Minibinder designs against a bacterial Dabb family protein

Target sequence: MVKHIVMWKHGDNFTKDEKKEHAKIIKESLEALKDKVPGVISIKVITEPLPSGSGDADLILDSSFESVEALNNYQVHPEHVKAATFVRSVVKDRKCIDYYE

Starting binder sequence: MSEEEREERRRKKNHRLAIAFYRYAMRQMDKMMKAKSVEEAERIYRKIYRKMRRLFRENRFRERHKRILREYVRTAREYVDKMEAAEEASASQ

Co-folded model of the target and the binder:
Amino acid sequence: MVKHIVMWKHGDNFTKDEKKEHAKIIKESLEALKDKVPGVISIKVITEPLPSGSGDADLILDSSFESVEALNNYQVHPEHVKAATFVRSVVKDRKCIDYYE
Amino acid sequence: MSEEEREERRRKKNHRLAIAFYRYAMRQMDKMMKAKSVEEAERIYRKIYRKMRRLFRENRFRERHKRILREYVRTAREYVDKMEAAEEASASQ
Repeated sequence: MVKHIVMWKHGDNFTKDEKKEHAKIIKESLEALKDKVPGVISIKVITEPLPSGSGDADLILDSSFESVEALNNYQVHPEHVKAATFVRSVVKDRKCIDYYE
Repeated sequence: MSEEEREERRRKKNHRLAIAFYRYAMRQMDKMMKAKSVEEAERIYRKIYRKMRRLFRENRFRERHKRILREYVRTAREYVDKMEAAEEASASQ
């Protein structure tokens, strides 16, 4: 099982209300991919990380896949590309860690 | 109304329009992914593109909000290009 962990910050020049709406859209669209893309075991988006962490992330994707091949196919899948387009347009400072669990 | 207040209202309107465009583009992309031909997908792409162009003509978008609209038009274009390449590969075999 492959874990795929991604962290972002909200993009600059958005208001608090705009960021809240972006987070809702991102959570809904990414979590829906579990039912649309083969090889996804789980997807969860955290939109309100606790302030106690030193990582300084605004949004966290916590996902798992059957294999590295499943993860690679997910990242180029048309449904993922569609959802990722919005994410890319409203976030910054993407950091990603993949590992075997 | 001050100029600062007028600019703030424009910013809020532009964000609302960008999010509305995102929702429209998502619905059009769903139709595009079900298209049975490159021609059908191309027509859907052109609808997305023309709507973006109309919004830019009729509104003073900030560059940050323009990016939201442009990213979806680019993604839709790339999807049509991928369909066209796949069709050409099949026809040459």

All structures and outcomes here are computed predictions, judged at the binding interface, and none is measured.

What does Y22->N in the binder's first helix do? The design ranks better than the start and becomes the reference, the best design so far and the base for further edits. Tyrosine lies against the target's I25 and F86, while asparagine keeps only F86. Elsewhere some packing shifts, and binder R64 and H65 gain a salt bridge and a hydrogen bond, respectively, to target E18. The smaller side chain may let the helices settle more favorably.

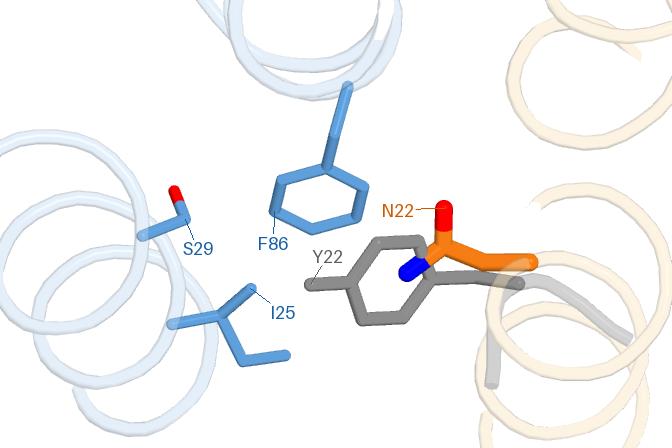
Y22->N beside target I25, S29 and F86, with the old side chain in gray, the new one in orange and target residues in blue. Only one of the repeated predictions is pictured each time, with dashes for its possible hydrogen bonds; the text counts only contacts that most of the models share.

How does R43->E/E71->S fare? It ranks about the same, so the reference stays. Binder position 43, in helix 2, has no lasting contact with the target. In helix 3, serine replaces E71's salt bridge to target R88 with hydrogen bonds to R88 and the T85 backbone, apparently an even trade.

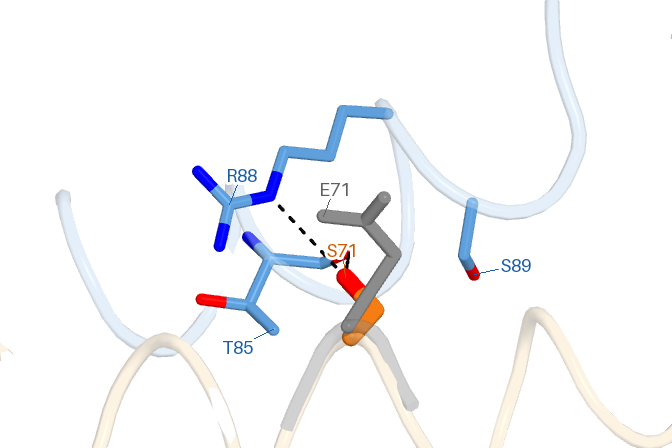
E71->S with target T85, R88 and S89.

What about E71->N/Y72->F in helix 3? This design is predicted to bind better, and both edits carry forward. N71 gives up the salt bridge to target R88 and hydrogen bonds to S89. F72 still rests on target T85 but, lacking a hydroxyl, loses the hydrogen bond to the K82 backbone. Binder M33 and Y79 regain contact with target E79 and P78, respectively. Neither edit can be credited alone.

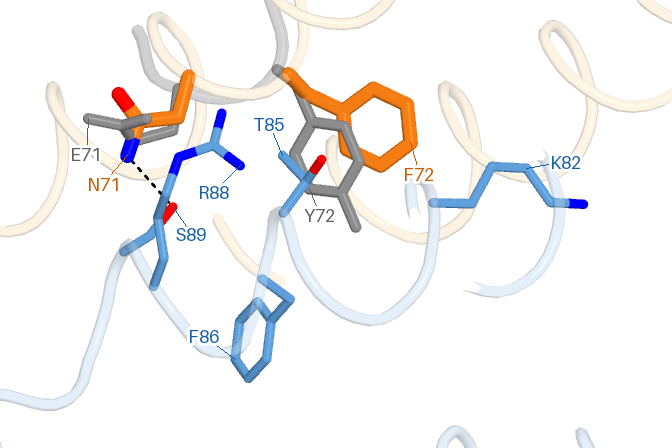
E71->N/Y72->F with target K82, T85, F86, R88 and S89.

What happens with R11->S/I68->Y? The pair ranks far worse and is dropped. In helix 1, serine loses R11's salt bridge to target E18 and its contact with T15. In helix 3, tyrosine keeps I68's hydrophobic partners, target F86 and V90, and also reaches F14 and hydrogen bonds to H22. The ring may be too bulky despite those added contacts, though this design cannot separate the two edits.

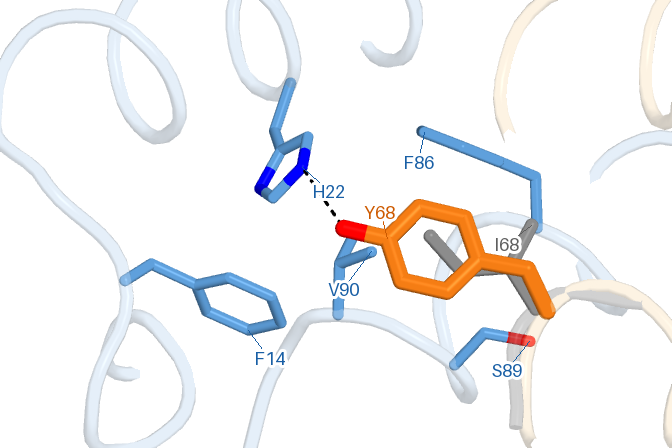
I68->Y among target F14, H22, F86, S89 and V90.

How does T75->E in helix 3 compare? It ranks worse, so threonine stays. T75 nestles against target T85 and hydrogen bonds to both T85 and R88. Glutamate touches target V81 and T85 and forms a salt bridge with R88, but loses the hydrogen bond to T85. A short side chain with a hydroxyl seems to suit this spot better than a long, charged one.

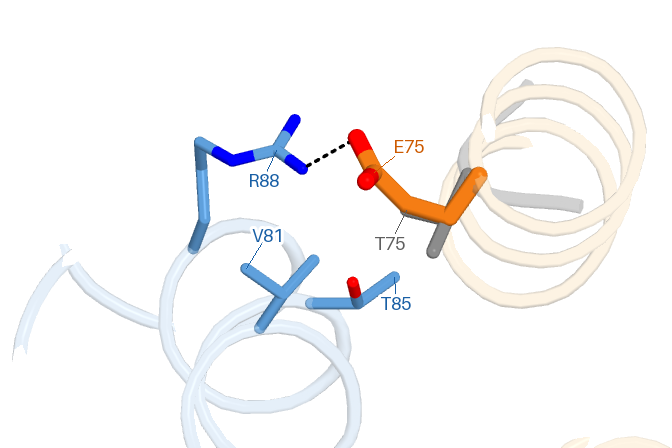
T75->E with target V81, T85 and R88.

Where does R62->S/H65->E land? It comes out roughly level with the reference and is not kept. Binder position 62 lies in a loop and makes no regular target contact. In helix 3, E65 loses histidine's hydrogen bond to target E18, but binder R64 forms a salt bridge to E18 and binder R11 bonds to the target's N13 backbone, which may compensate.

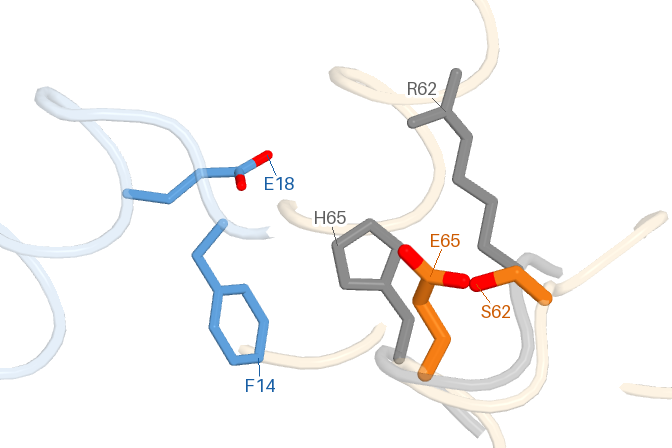
R62->S/H65->E with target F14 and E18.

What is the effect of I19->V in helix 1? The ranking hardly moves, and isoleucine remains. I19 sits against target I25 and F86, whereas the shorter valine touches E21 and I25. Both are branched and hydrophobic, which may be why either serves.

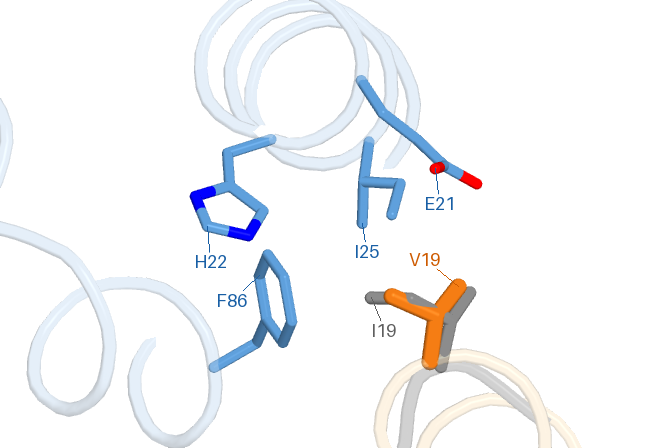
I19->V with target E21, H22, I25 and F86.

And R60->K/F72->Q? Predicted binding is about the same, leaving the reference in place. Neither residue at binder loop position 60 holds a target contact. Glutamine leans on target T85 as phenylalanine does, suggesting that binder position 72 does not need an aromatic ring.

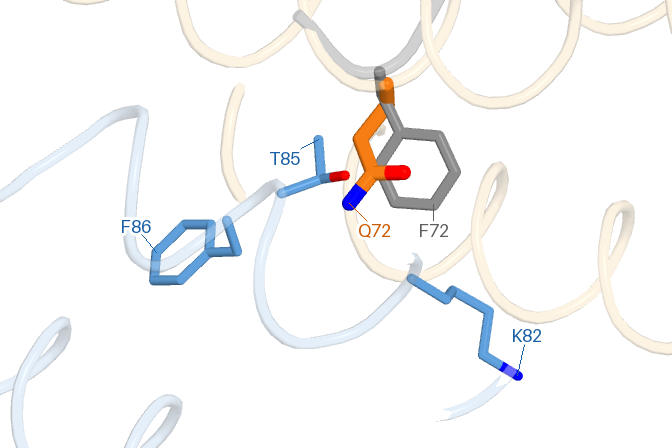
F72->Q with target K82, T85 and F86.

What comes of R64->P/F72->M in helix 3? The design ranks better and becomes the reference. Proline gives up arginine's contacts with target D12, including a backbone hydrogen bond, but stays against N13 and F14. Methionine maintains the contact with target T85. Binder H65 now touches target F14, and binder R11 bonds to the target's N13 backbone. Proline may steady the beginning of the helix, but its contribution is not isolated from methionine's.

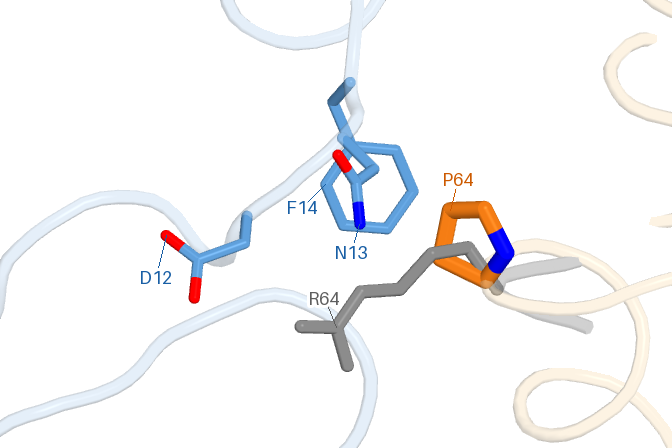
R64->P beside target D12, N13 and F14.

How does P64->Q/N71->S rank? It is about even, and neither edit is adopted. Glutamine keeps proline's contacts with target N13 and F14 and adds a hydrogen bond to the N13 backbone, while binder R11 loses its own bond there. Serine only grazes target T85 and S89, and the hydrogen bonds from binder positions 67 and 71 to S89 disappear. Added packing by binder R11 and H15 may help offset the losses.

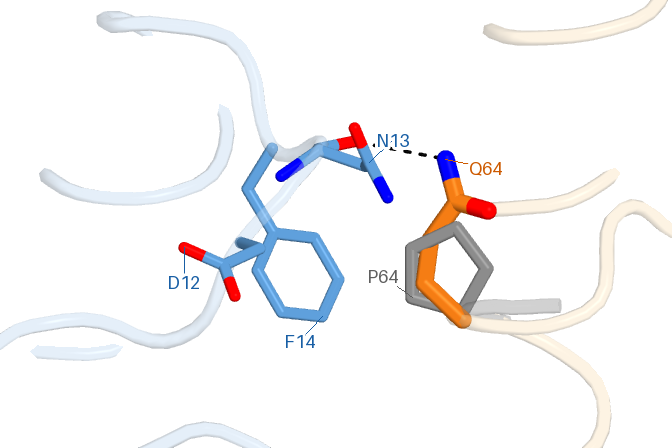
P64->Q beside target D12, N13 and F14.

What does H15->F in helix 1 change? The design ranks much like the reference, so histidine stays. H15 lies against target E18 and H22 and hydrogen bonds to H22, while phenylalanine lies against E18 and E21. That hydrogen bond appears dispensable when another ring fills the space.

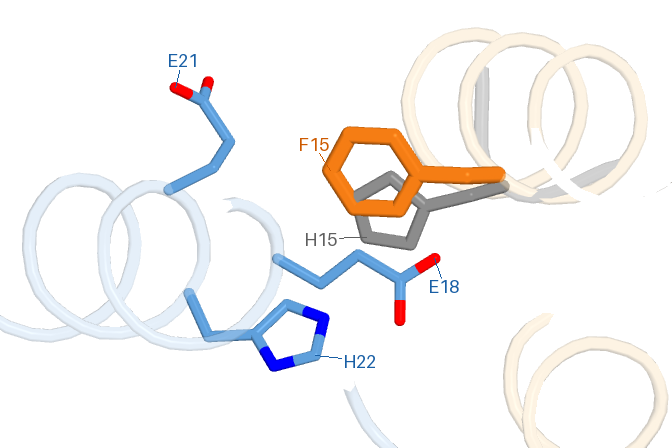
H15->F with target E18, E21 and H22.

How about Y24->W/M72->Q? There is no clear change in rank, and the reference stands. Binder position 24, in helix 1, does not engage the target with either ring. Glutamine takes over methionine's contact with target T85, again suggesting some latitude at binder position 72.

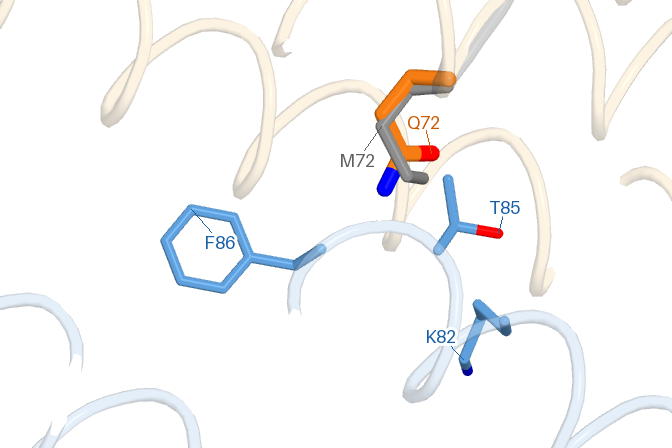
M72->Q with target K82, T85 and F86.

What follows from R11->A? The design is predicted to bind about equally well and is not carried forward. Arginine's salt bridge to target E18 and hydrogen bond to the N13 backbone both vanish, and alanine scarcely reaches E18. These bonds seem to add little, which points to I68->Y as the likelier cause of the drop with R11->S/I68->Y.

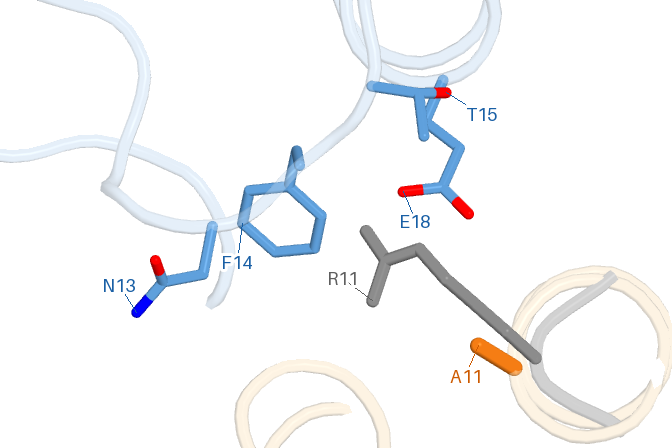
R11->A with target N13, F14, T15 and E18.

Where does N22->H/P64->V stand? It roughly ties with the reference, which is retained. Histidine touches target F86 just as asparagine does, and valine keeps target F14 but loses N13. Binder H65 also leaves F14, while helix 1 gains contacts, including a salt bridge from binder R23 to target E21. The changes may cancel out.

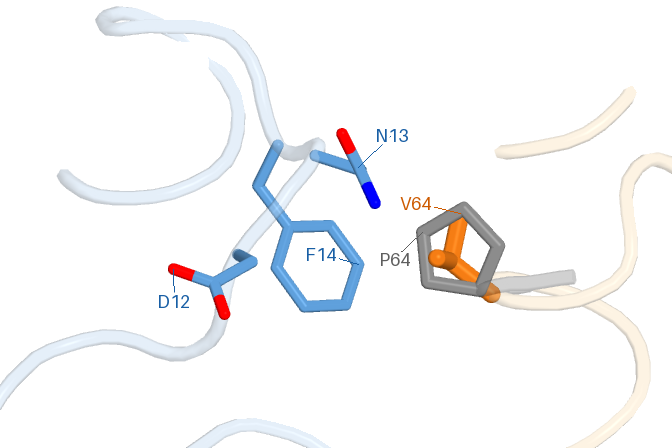
P64->V beside target D12, N13 and F14.

What is the result of H65->S/I68->W? Predicted binding is far worse, and both edits are discarded. Serine loses histidine's contacts with target F14 and E18. Tryptophan lies on target S89 and V90 instead of F86 and V90, and binder I19 loses target I25. Since an earlier design tolerates replacing H65, the likelier problem is a large ring at 68 unsettling the fit.

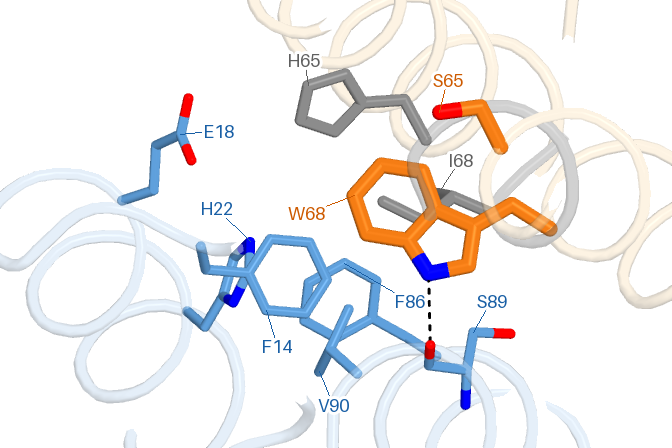
H65->S/I68->W with target F14, E18, H22, F86, S89 and V90.

How does I19->E/M72->N do? It ranks far worse, so the reference holds. Glutamate still touches target E21 and I25, but loses F86 and brings a negative charge close to the acidic E21. Asparagine, shorter than methionine, only brushes target T85. Charge repulsion and looser packing could both contribute.

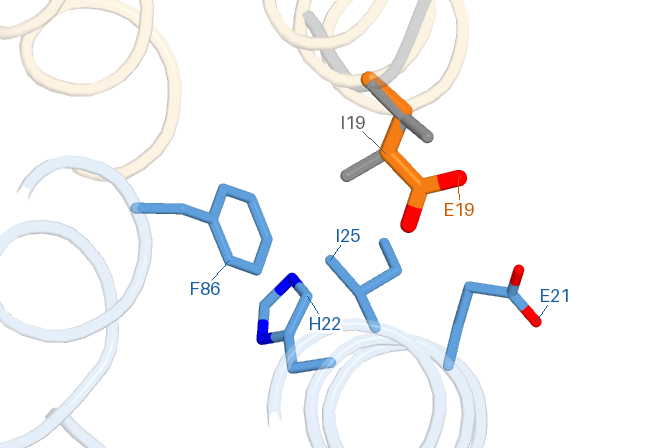
I19->E with target E21, H22, I25 and F86.

What about R11->G/I68->K? This design ranks worse and is set aside. Glycine loses R11's bonds to target N13 and E18. Lysine keeps target V90, adds F14 and S89 and hydrogen bonds to H22, but it leaves F86, and binder H15 loses its hold on H22. Given that alanine is tolerated at 11, a charge in I68's hydrophobic site is the more plausible cause, although glycine may also loosen helix 1.

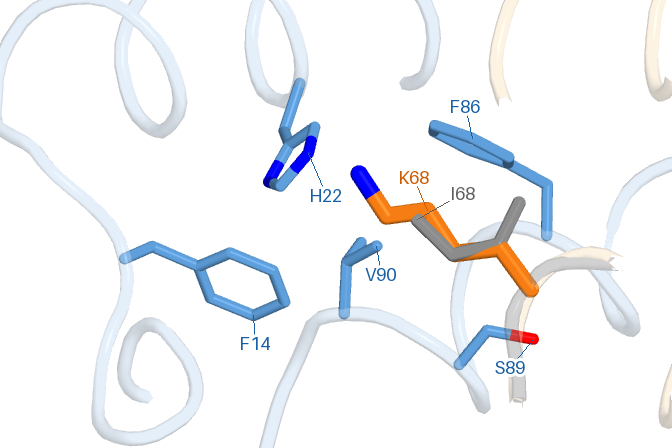
I68->K among target F14, H22, F86, S89 and V90.

What does I19->E do on its own? It ranks worse and is not kept. Isoleucine's packing against target E21, I25 and F86 is gone, leaving a carboxylate near E21, and binder H15 no longer rests against target H22. With valine tolerated, the position appears to favor a nonpolar side chain. The larger drop with I19->E/M72->N suggests that asparagine adds a cost in that pair.

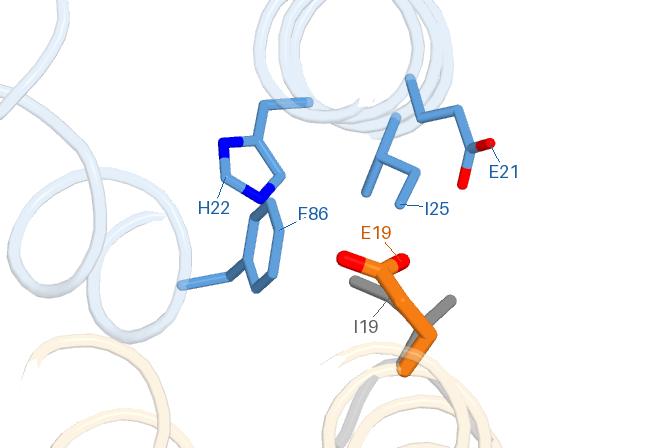
I19->E alone, with target E21, H22, I25 and F86.

The best design overall is the reference established by R64->P/F72->M. It differs from the start by Y22->N/R64->P/E71->N/Y72->M, ranks far better than the start, and has a confidently predicted interface.

Final binder sequence: MSEEEREERRRKKNHRLAIAFNRYAMRQMDKMMKAKSVEEAERIYRKIYRKMRRLFRENRFREPHKRILRNMVRTAREYVDKMEAAEEASASQ

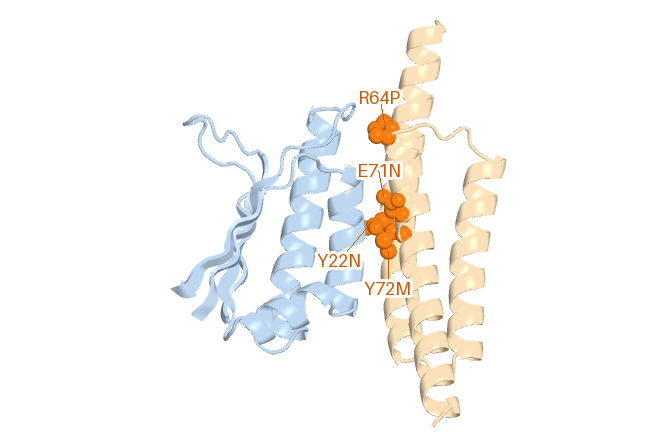
The whole final complex, with the target in pale blue, the binder in pale orange and the side chains that differ from the start as orange spheres.

What does this target want from a binder? The predictions favor helices 1 and 3 meeting the target's hydrophobic I25, F86 and V90 with compact, branched side chains: isoleucine or valine at binder position 19 and isoleucine at 68. Nearby, they favor asparagine over tyrosine at 22, with histidine also tolerated, and threonine at 75 to hydrogen bond with target T85. Binder position 72 accepts methionine or glutamine, both long enough to rest on T85. P64 against the target's N13 and F14, and N71 bonded to target S89, belong to better-ranked pairs, but neither appears essential. The polar bonds made by binder R11, H15 and H65 can each be given up with little predicted change.

The predictions disfavor glutamate at binder position 19, beside target E21, and at 75. They also argue against a large aromatic or lysine at 68 and the short asparagine at 72, though that evidence comes from paired edits.